Engineer: The surface this antibody Fv covers is a charged helical stretch of the target, plus neighbouring loops and a helix near its C-terminus. The target is an acyl-ACP thioesterase N-terminal hotdog domain-containing protein from Flavobacteriia.

Target: MFEKKIRVQQSDLDQLEHVNNVKYVDWVQDIALEHWNKKAPLEMQEKWVWVMTKHCIEYRKASFLGNTISVKTYLESSNGAMATRIVEFYNESDNKASVTSTTSWCLLDASTFKPKRIPEDVSAVFIE

Starting Fv: VH: EVQLQQSGAELVKAGASVKLSCPASGLDLTDYSVHWVKQRPEQGLEWIGRIFFDEGKTKFDPKFQGKATITADTSSNTAYLQLSSLTSEDTAVYYCARTYAGAFEYWGQGTTLTVSS VL: DIQMTQSSSSFSVSLGDRVTITCKATEDISDHLAWYQQKPGSAPRLLISGASKLQTGVPSRFSGSGSGKDYTLSITSLQTEDVATYYCQQVLGLFTTFGGGTKLEIK

This is the structural model for those sequences.
């Protein structure tokens, strides 16, 4: 489990003064990269690169200027070269996610850009 | 049981070169890195460098640049450390290790190198 | 480069003691820290990875803690087989580095 908090800024809003749906897409990609960069040793980041192949996102509840959003992410599963990541957005102290994202990621060899089966130690860096 | 069975002790004259081997048995190196570590008598551990076993891509501690060369032979599942222009400062035990998530989980038994004048 | 310092080079200890070995990095290493045990004539043995994850087969009397730049290896109820030299290592950077080692000697 990897977590961070975001305070909603004016620049995050759409015309309806809600957090822009596109902004959540940016945040999903940002936290996924942060999780990898924080947990993986630099030599592992040098050897491997991740590419997103699919993104499914569900917007259940709007968030507003000045709200604090708790963002939680983890790998749900992996098989072969593919991993599935969950990202959950919780507004303030809500106990249900306002937005939920499921992403599919392919592991590539950084030098050849060909898919490679996820080694055990690569998947292990996402598990506490 | 040692899965990284390093080559035997070496006695080599100053100025010469030596090539130490680290064959793996029952241990997959393909998608992992192999590291080399130096330990002088009664002293600490010094990292030399590593190789991505399949790709052959290397990195070295700056103080071993030009001293050490690391290679891999995928067909024999073996990593090598070559040391050049040997001096008495190179007298040490040399370990190879394979990583798991950056930590050195598997270690060879070490090869003792003695450099004579 | 990230340098690792173990402030004590040796400890004289008694059986059953709680022993604490410290390790300090020059930069935040984000729990990318390993601890090794080395007995004379043998290769190092990995005890702890990720600052606190105990490796399989390592007795539960060993534990790791700390964060940022400051890390600790603890041994509760010291045993005779724990007489060894202990090294920390940062595994965050391209140039991994070891601490200078801490030798335990039983009094």
């Amino acid at each position: 489990m990897f977590e961070k908090k975001i305070r909603v800024q004016q620049s995050d809003l759409d015309q309806l003064e809600h957090v822009n749906n596109v902004k959540y897409v940016d945040w999903v990609q940002d936290i996924a990269l942060e999780h990898w960069n924080k947990k993986a040793p630099l030599e592992m980041q040098e050897k491997w690169v991740w590419v997103m192949t699919k993104h499914c996102i569900e917007y259940r509840k709007a968030s507003f200027l000045g709200n604090t959003i708790s963002v939680k992410t983890y790998l749900e599963s992996s098989n072969g070269a593919m991993a599935t990541r969950i990202v959950e957005f919780y507004n303030e102290s809500d106990n249900k996610a306002s937005v939920t994202s499921t992403t599919s990621w392919c592991l590539l060899d950084a030098s050849t850009f060909k898919p490679k089966r996820i080694p055990e130690d690569v998947s292990a860096v996402f598990i506490e | 049981e040692v899965q990284l069975q390093q080559s035997g002790a070496e006695l080599v004259k100053a100025g010469a070169s030596v090539k130490l081997s680290c064959p793996a048995s029952g241990l997959d190196l393909t998608d992992y890195s192999v590291h080399w570590v130096k330990q002088r008598p009664e002293q600490g551990l010094e990292w030399i460098g590593r190789i991505f076993f399949d790709e052959g891509k290397t990195k070295f501690d700056p103080k071993f640049q030009g001293k050490a060369t690391i290679t891999a032979d995928t067909s024999s599942n073996t990593a090598y450390l070559q040391l050049s222009s040997l001096t008495s400062e190179d007298t040490a035990v040399y370990y190879c290790a394979r990583t798991y998530a950056g930590a050195f989980e598997y270690w060879g038994q070490g090869t003792t190198l003695t450099v004579s004048s | 480069d990230i340098q690792m310092t173990q402030s004590s080079s040796s400890f004289s200890v008694s059986l059953g003691d709680r022993v604490t070995i410290t390790c300090k990095a020059t930069e935040d290493i984000s729990d990318h820290l390993a601890w090794y045990q080395q007995k004379p004539g043998s290769a190092p043995r990995l005890l702890i990875s990720g600052a606190s994850k105990l490796q399989t087969g390592v007795p539960s009397r060993f534990s790791g803690s700390g964060s940022g730049k400051d890390y600790t290896l603890s041994i509760t109820s010291l045993q005779t087989e724990d007489v060894a030299t202990y090294y920390c290592q940062q595994v965050l950077g391209l140039f991994t580095t070891f601490g200078g080692g801490t030798k335990l000697e039983i009094k």

Analyst: All the structures and binding changes we discuss are computed, not measured. Numbering is sequential along each chain. HC and LC mark the antibody's heavy and light chains, and residues without either label are the target's.

Engineer: What does HC D31N do?

Analyst: Computed binding is unchanged. HC Asn31 still lies against Trp48, and a hydrogen bond replaces the salt bridge to Lys116, so the charge seems dispensable. The starting design remains the incumbent, our best so far.

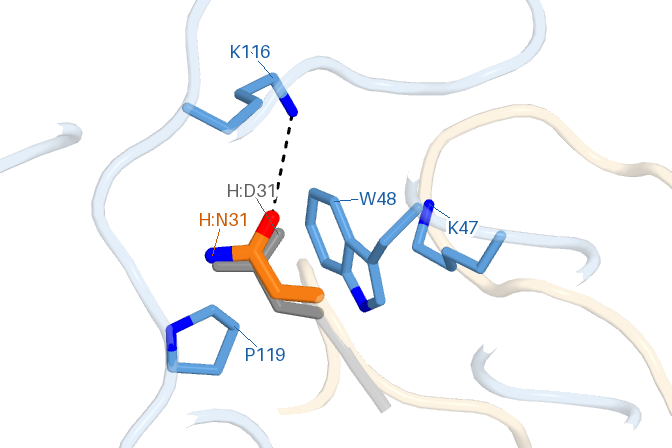
HC D31N beside Lys47, Trp48, Lys116 and Pro119, with the old side chain gray, the new one orange and target residues blue. Only one of the repeated predictions is pictured each time, with dashes for its possible hydrogen bonds; some don't hold up in repeat predictions, and the text doesn't count them.

Engineer: And HC T99K?

Analyst: That mutant scores far below the incumbent. HC Thr99 only grazes Glu43, and with lysine the complex cannot be placed reliably. The opposite charges look attractive, but there may be no room for so long a side chain.

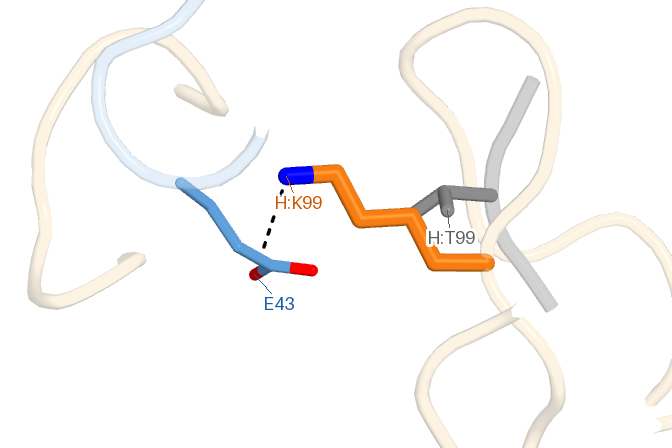
HC T99K near Glu43.

Engineer: How about HC E55Q, HC Y100W and LC G93A together?

Analyst: They are expected to hurt. HC position 55 trades its salt bridge with Lys47 and hydrogen bond to Ser111 for a hydrogen bond to Asp109. HC Trp100 adds Ala124 to the tyrosine's contacts with Glu120 and Asp121, while LC position 93 still just brushes Leu42. No single mutation can be blamed.

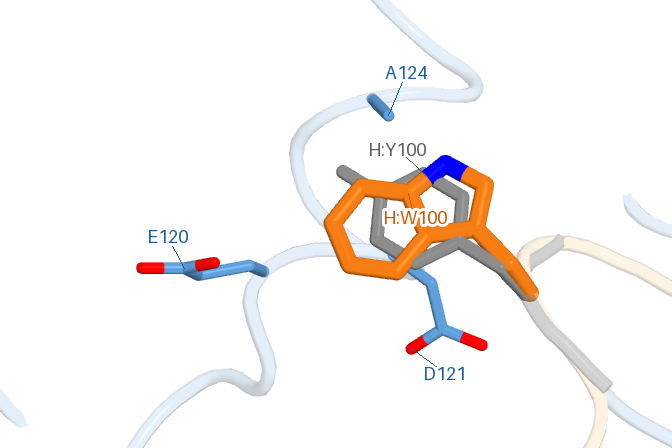
HC Y100W with Glu120, Asp121 and Ala124.

Engineer: What about HC F52W?

Analyst: Computed binding goes up, and this becomes the incumbent. The larger ring keeps Glu43 and Lys47 but leaves Glu46. Elsewhere, LC Lys53 gains a salt bridge to Glu128, and HC His35 loses its hydrogen bond to Glu43. Tryptophan may better cover the aliphatic stems of Glu43 and Lys47.

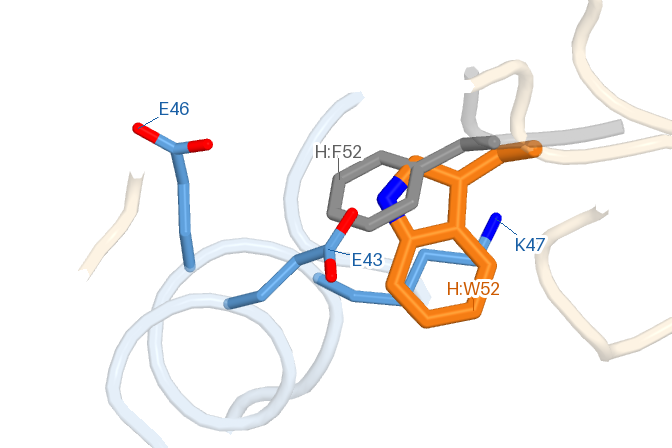
HC F52W with Glu43, Glu46 and Lys47.

Engineer: Suppose we add HC R50Y?

Analyst: It is predicted to be damaging. HC Arg50 forms salt bridges with Glu43 and Glu46, whereas tyrosine merely rests on Glu43. The HC His35 hydrogen bond returns, but LC Lys53 loses Glu128. The acidic pair probably needs a positive partner, so arginine stays.

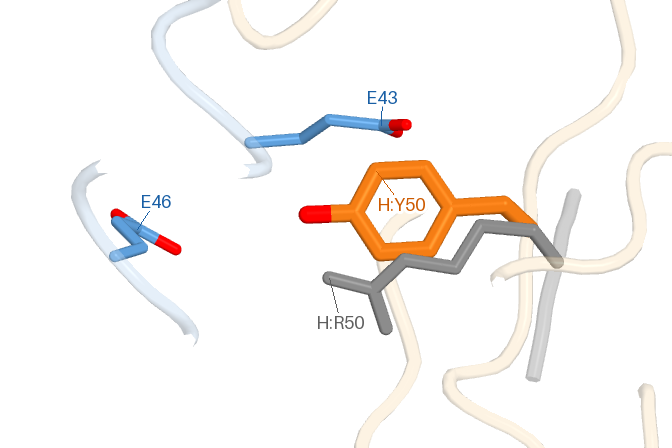
HC R50Y facing Glu43 and Glu46.

Engineer: What happens with LC L92W?

Analyst: It is predicted to be tolerated, but is not kept. Tryptophan adds packing against Pro41 and Leu42, while LC His32 shifts its hydrogen bond from the backbone of Lys38 to that of Lys39. The link to Leu42 survives, plausibly because it joins two backbones.

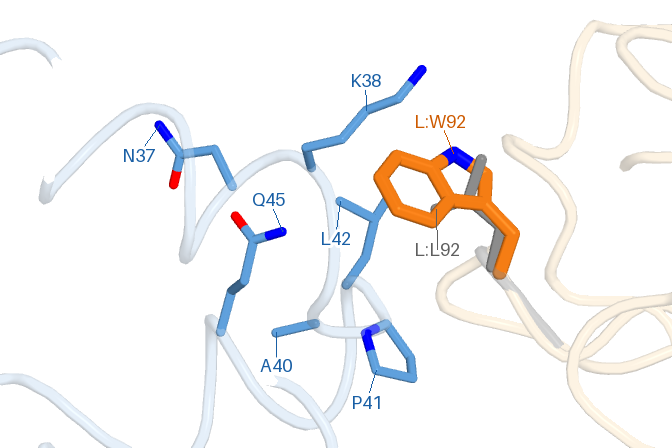
LC L92W among Asn37, Lys38, Ala40, Pro41, Leu42 and Gln45.

Engineer: And HC E55T?

Analyst: It scores level with the incumbent, which stays. Threonine gives up the bonds to Lys47 and Ser111, but also removes a negative charge close to Asp109. HC Asp54 takes over both the Lys47 salt bridge and the unfavourable neighbour, which may explain the even result.

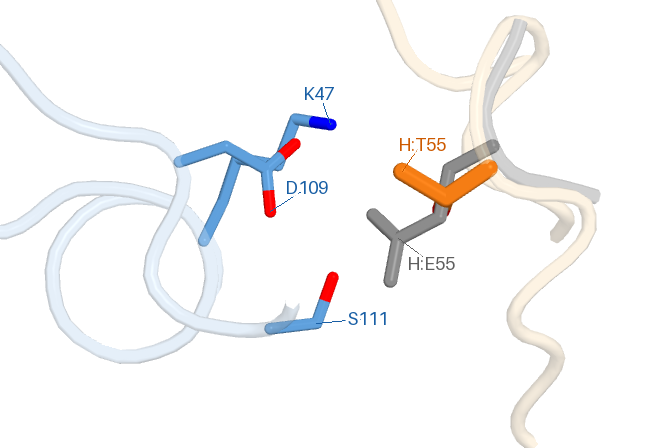
HC E55T near Lys47, Asp109 and Ser111.

Engineer: How does HC Y32V fare?

Analyst: Computed binding goes down sharply. HC Tyr32 lies against Asp121, and valine makes no lasting contact with the target. It is probably too short, and the ring may also support the surrounding antibody loops.

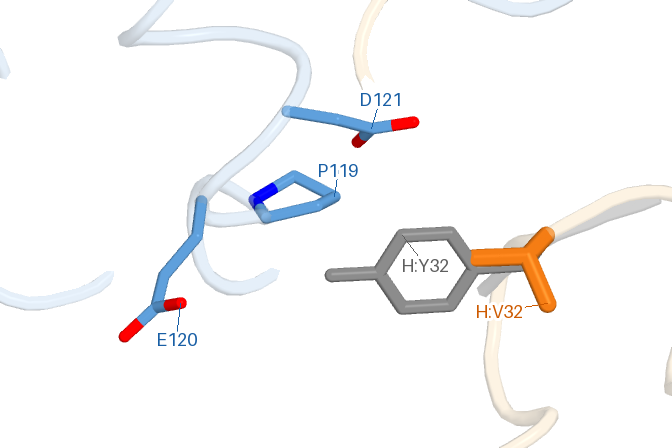
HC Y32V near Pro119, Glu120 and Asp121.

Engineer: Take HC R50S, HC Y100H and LC L94K as one mutant.

Analyst: It scores below the incumbent. HC Ser50 loses both salt bridges, HC His100 hardly reaches Asp121 and Ala124, and LC Lys94 gives up leucine's packing on Leu42 and Glu46. New polar contacts, including HC Asp31 with Arg117, apparently fail to compensate. The result fits a need for HC Arg50 without isolating it.

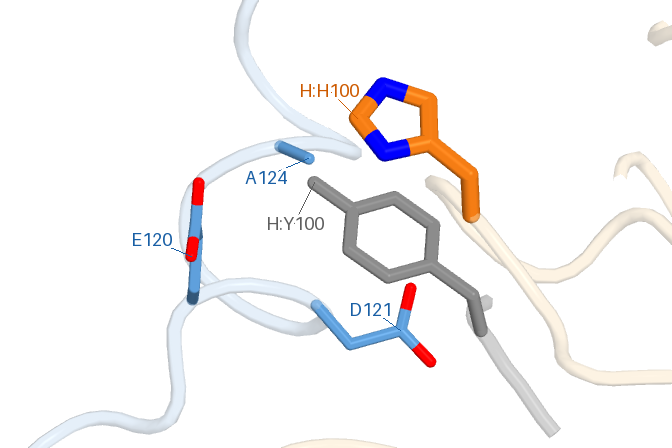
HC Y100H with Glu120, Asp121 and Ala124.

Engineer: What does HC D31I give?

Analyst: It is expected to hurt. Isoleucine touches Pro119 but loses Trp48 and Lys116. Since asparagine is tolerated, losing those partners probably matters more than losing the charge.

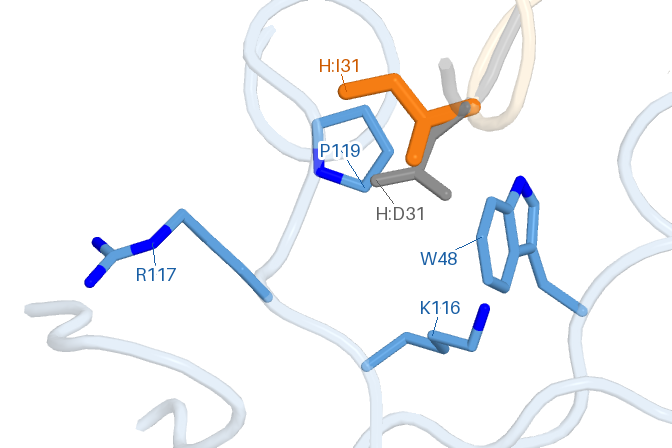
HC D31I among Trp48, Lys116, Arg117 and Pro119.

Engineer: And HC S33E?

Analyst: This is predicted to be severely damaging. HC Ser33 sits at the edge of contact with Glu43, and the mutant has no dependable binding arrangement. A longer, acidic side chain would likely crowd and repel that glutamate.

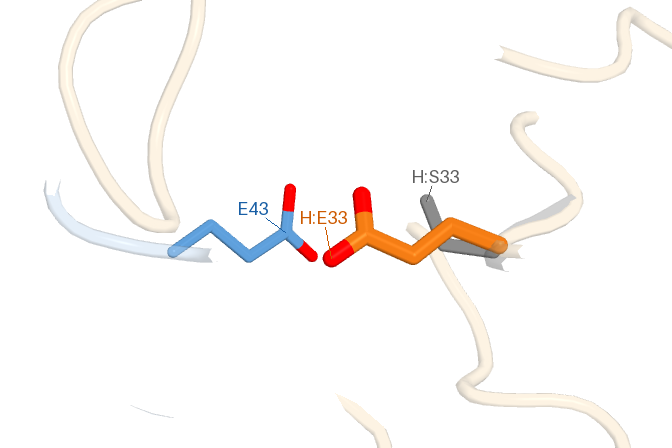
HC S33E near Glu43, laid onto the earlier design's pose.

Engineer: What about HC Y100F?

Analyst: It is predicted to be advantageous and becomes the incumbent, alongside HC F52W. Both rings lie against Glu120, Asp121 and Ala124, so the contacts don't explain the gain. Perhaps the hydroxyl costs more to bury than it repays.

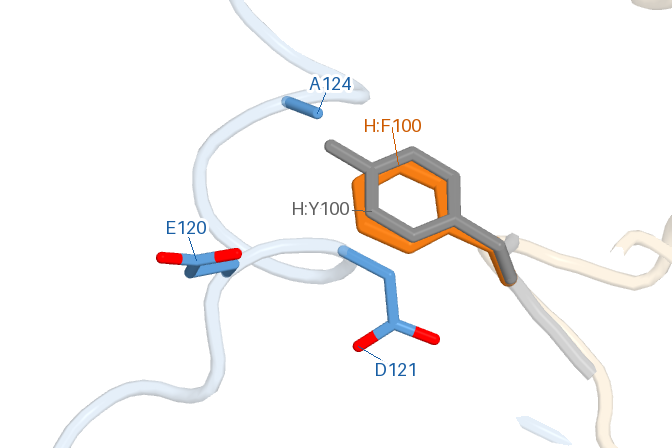
HC Y100F with Glu120, Asp121 and Ala124.

Engineer: How does LC L92W do on this background?

Analyst: Computed binding holds steady, so the incumbent stands. Tryptophan keeps Leu42 and adds Pro41. LC His32 again switches from Lys38 to Lys39, and HC Ser33 loses a hydrogen bond it makes to Glu43 in the incumbent.

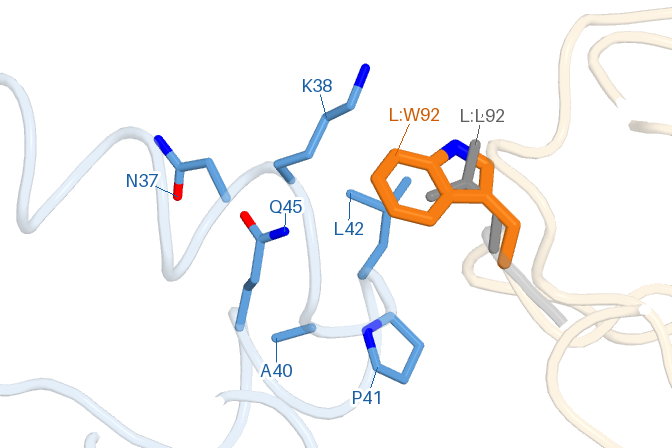
LC L92W among Asn37, Lys38, Ala40, Pro41, Leu42 and Gln45.

Engineer: What if HC E55T, LC H32L and LC L92W come together?

Analyst: The mutant scores above the incumbent, and all three are kept. LC Leu32 packs against Pro41 alone, dropping histidine's contacts with Lys38, Lys39 and Ala40. LC Trp92 holds Leu42, HC Asp54 again takes Lys47 from position 55, and HC Trp52 gains a hydrogen bond to Glu43 as HC Ser33 loses one.

Leucine and tryptophan may make a better nonpolar partner for Pro41 and Leu42. The other two mutations are neutral singly, but LC H32L never appears alone, so the gain could be its own or depend on the combination.

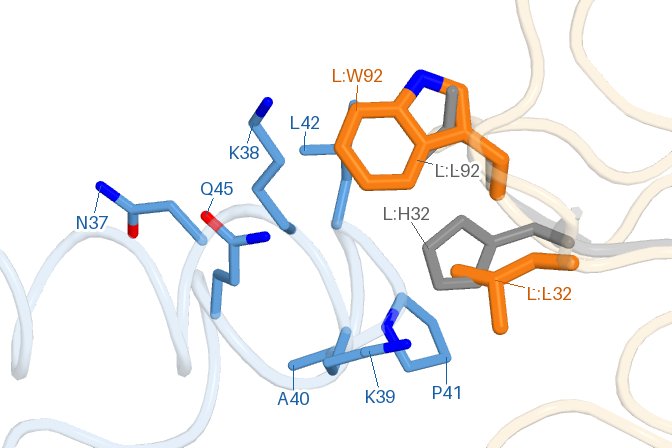
LC L92W and LC H32L with Asn37, Lys38, Lys39, Ala40, Pro41, Leu42 and Gln45.

Engineer: And HC D31M?

Analyst: It is predicted to be tolerated, with no gain, and is not kept. Methionine lies along Trp48, Lys116, Arg117 and Pro119, while both HC Asp31 and HC Asp54 lose their salt bridges to Lys116. Packing may offset that loss, with flexible methionine reaching where branched isoleucine cannot.

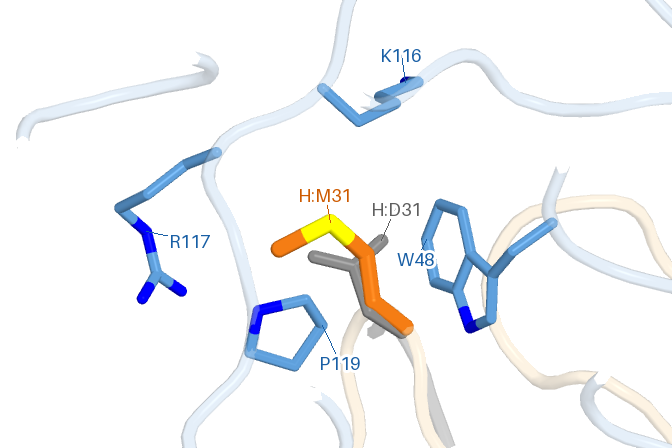
HC D31M among Trp48, Lys116, Arg117 and Pro119.

Engineer: Which design is best overall?

Analyst: The one carrying HC F52W, HC E55T, HC Y100F, LC H32L and LC L92W. It scores far above the start, with a confidently predicted interface.

Its sequence: VH: EVQLQQSGAELVKAGASVKLSCPASGLDLTDYSVHWVKQRPEQGLEWIGRIWFDTGKTKFDPKFQGKATITADTSSNTAYLQLSSLTSEDTAVYYCARTFAGAFEYWGQGTTLTVSS VL: DIQMTQSSSSFSVSLGDRVTITCKATEDISDLLAWYQQKPGSAPRLLISGASKLQTGVPSRFSGSGSGKDYTLSITSLQTEDVATYYCQQVWGLFTTFGGGTKLEIK

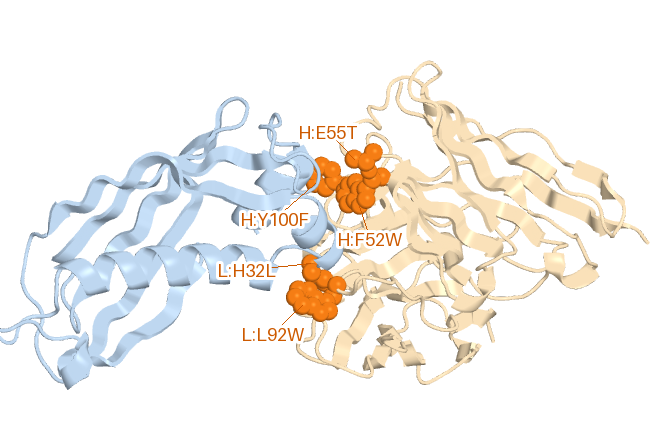
The final complex, with the target pale blue, the binder pale orange and side chains that differ from the start as orange spheres.

Engineer: So what does this target want from a binder?

Analyst: The predictions favor positive charge facing Glu43 and Glu46, supplied by HC Arg50 and HC Lys59, with HC Trp52 across Glu43 and Lys47. Around Asp121 they favor aromatic rings, HC Tyr32 and HC Phe100, beside a backbone hydrogen bond from HC Ala101.

Pro41 and Leu42 suit nonpolar LC Leu32, LC Trp92 and LC Leu94, the first two supported as part of a combination. HC Asp54 pairs with Lys47 and Lys116, so HC position 55 need not be acidic. HC position 31 accepts aspartate, asparagine or methionine, all of which keep Trp48 and Lys116.

The predictions argue against isoleucine there, replacing HC Arg50 with a neutral residue, shrinking HC Tyr32 to valine, and putting long charged side chains at HC positions 33 and 99 beside Glu43.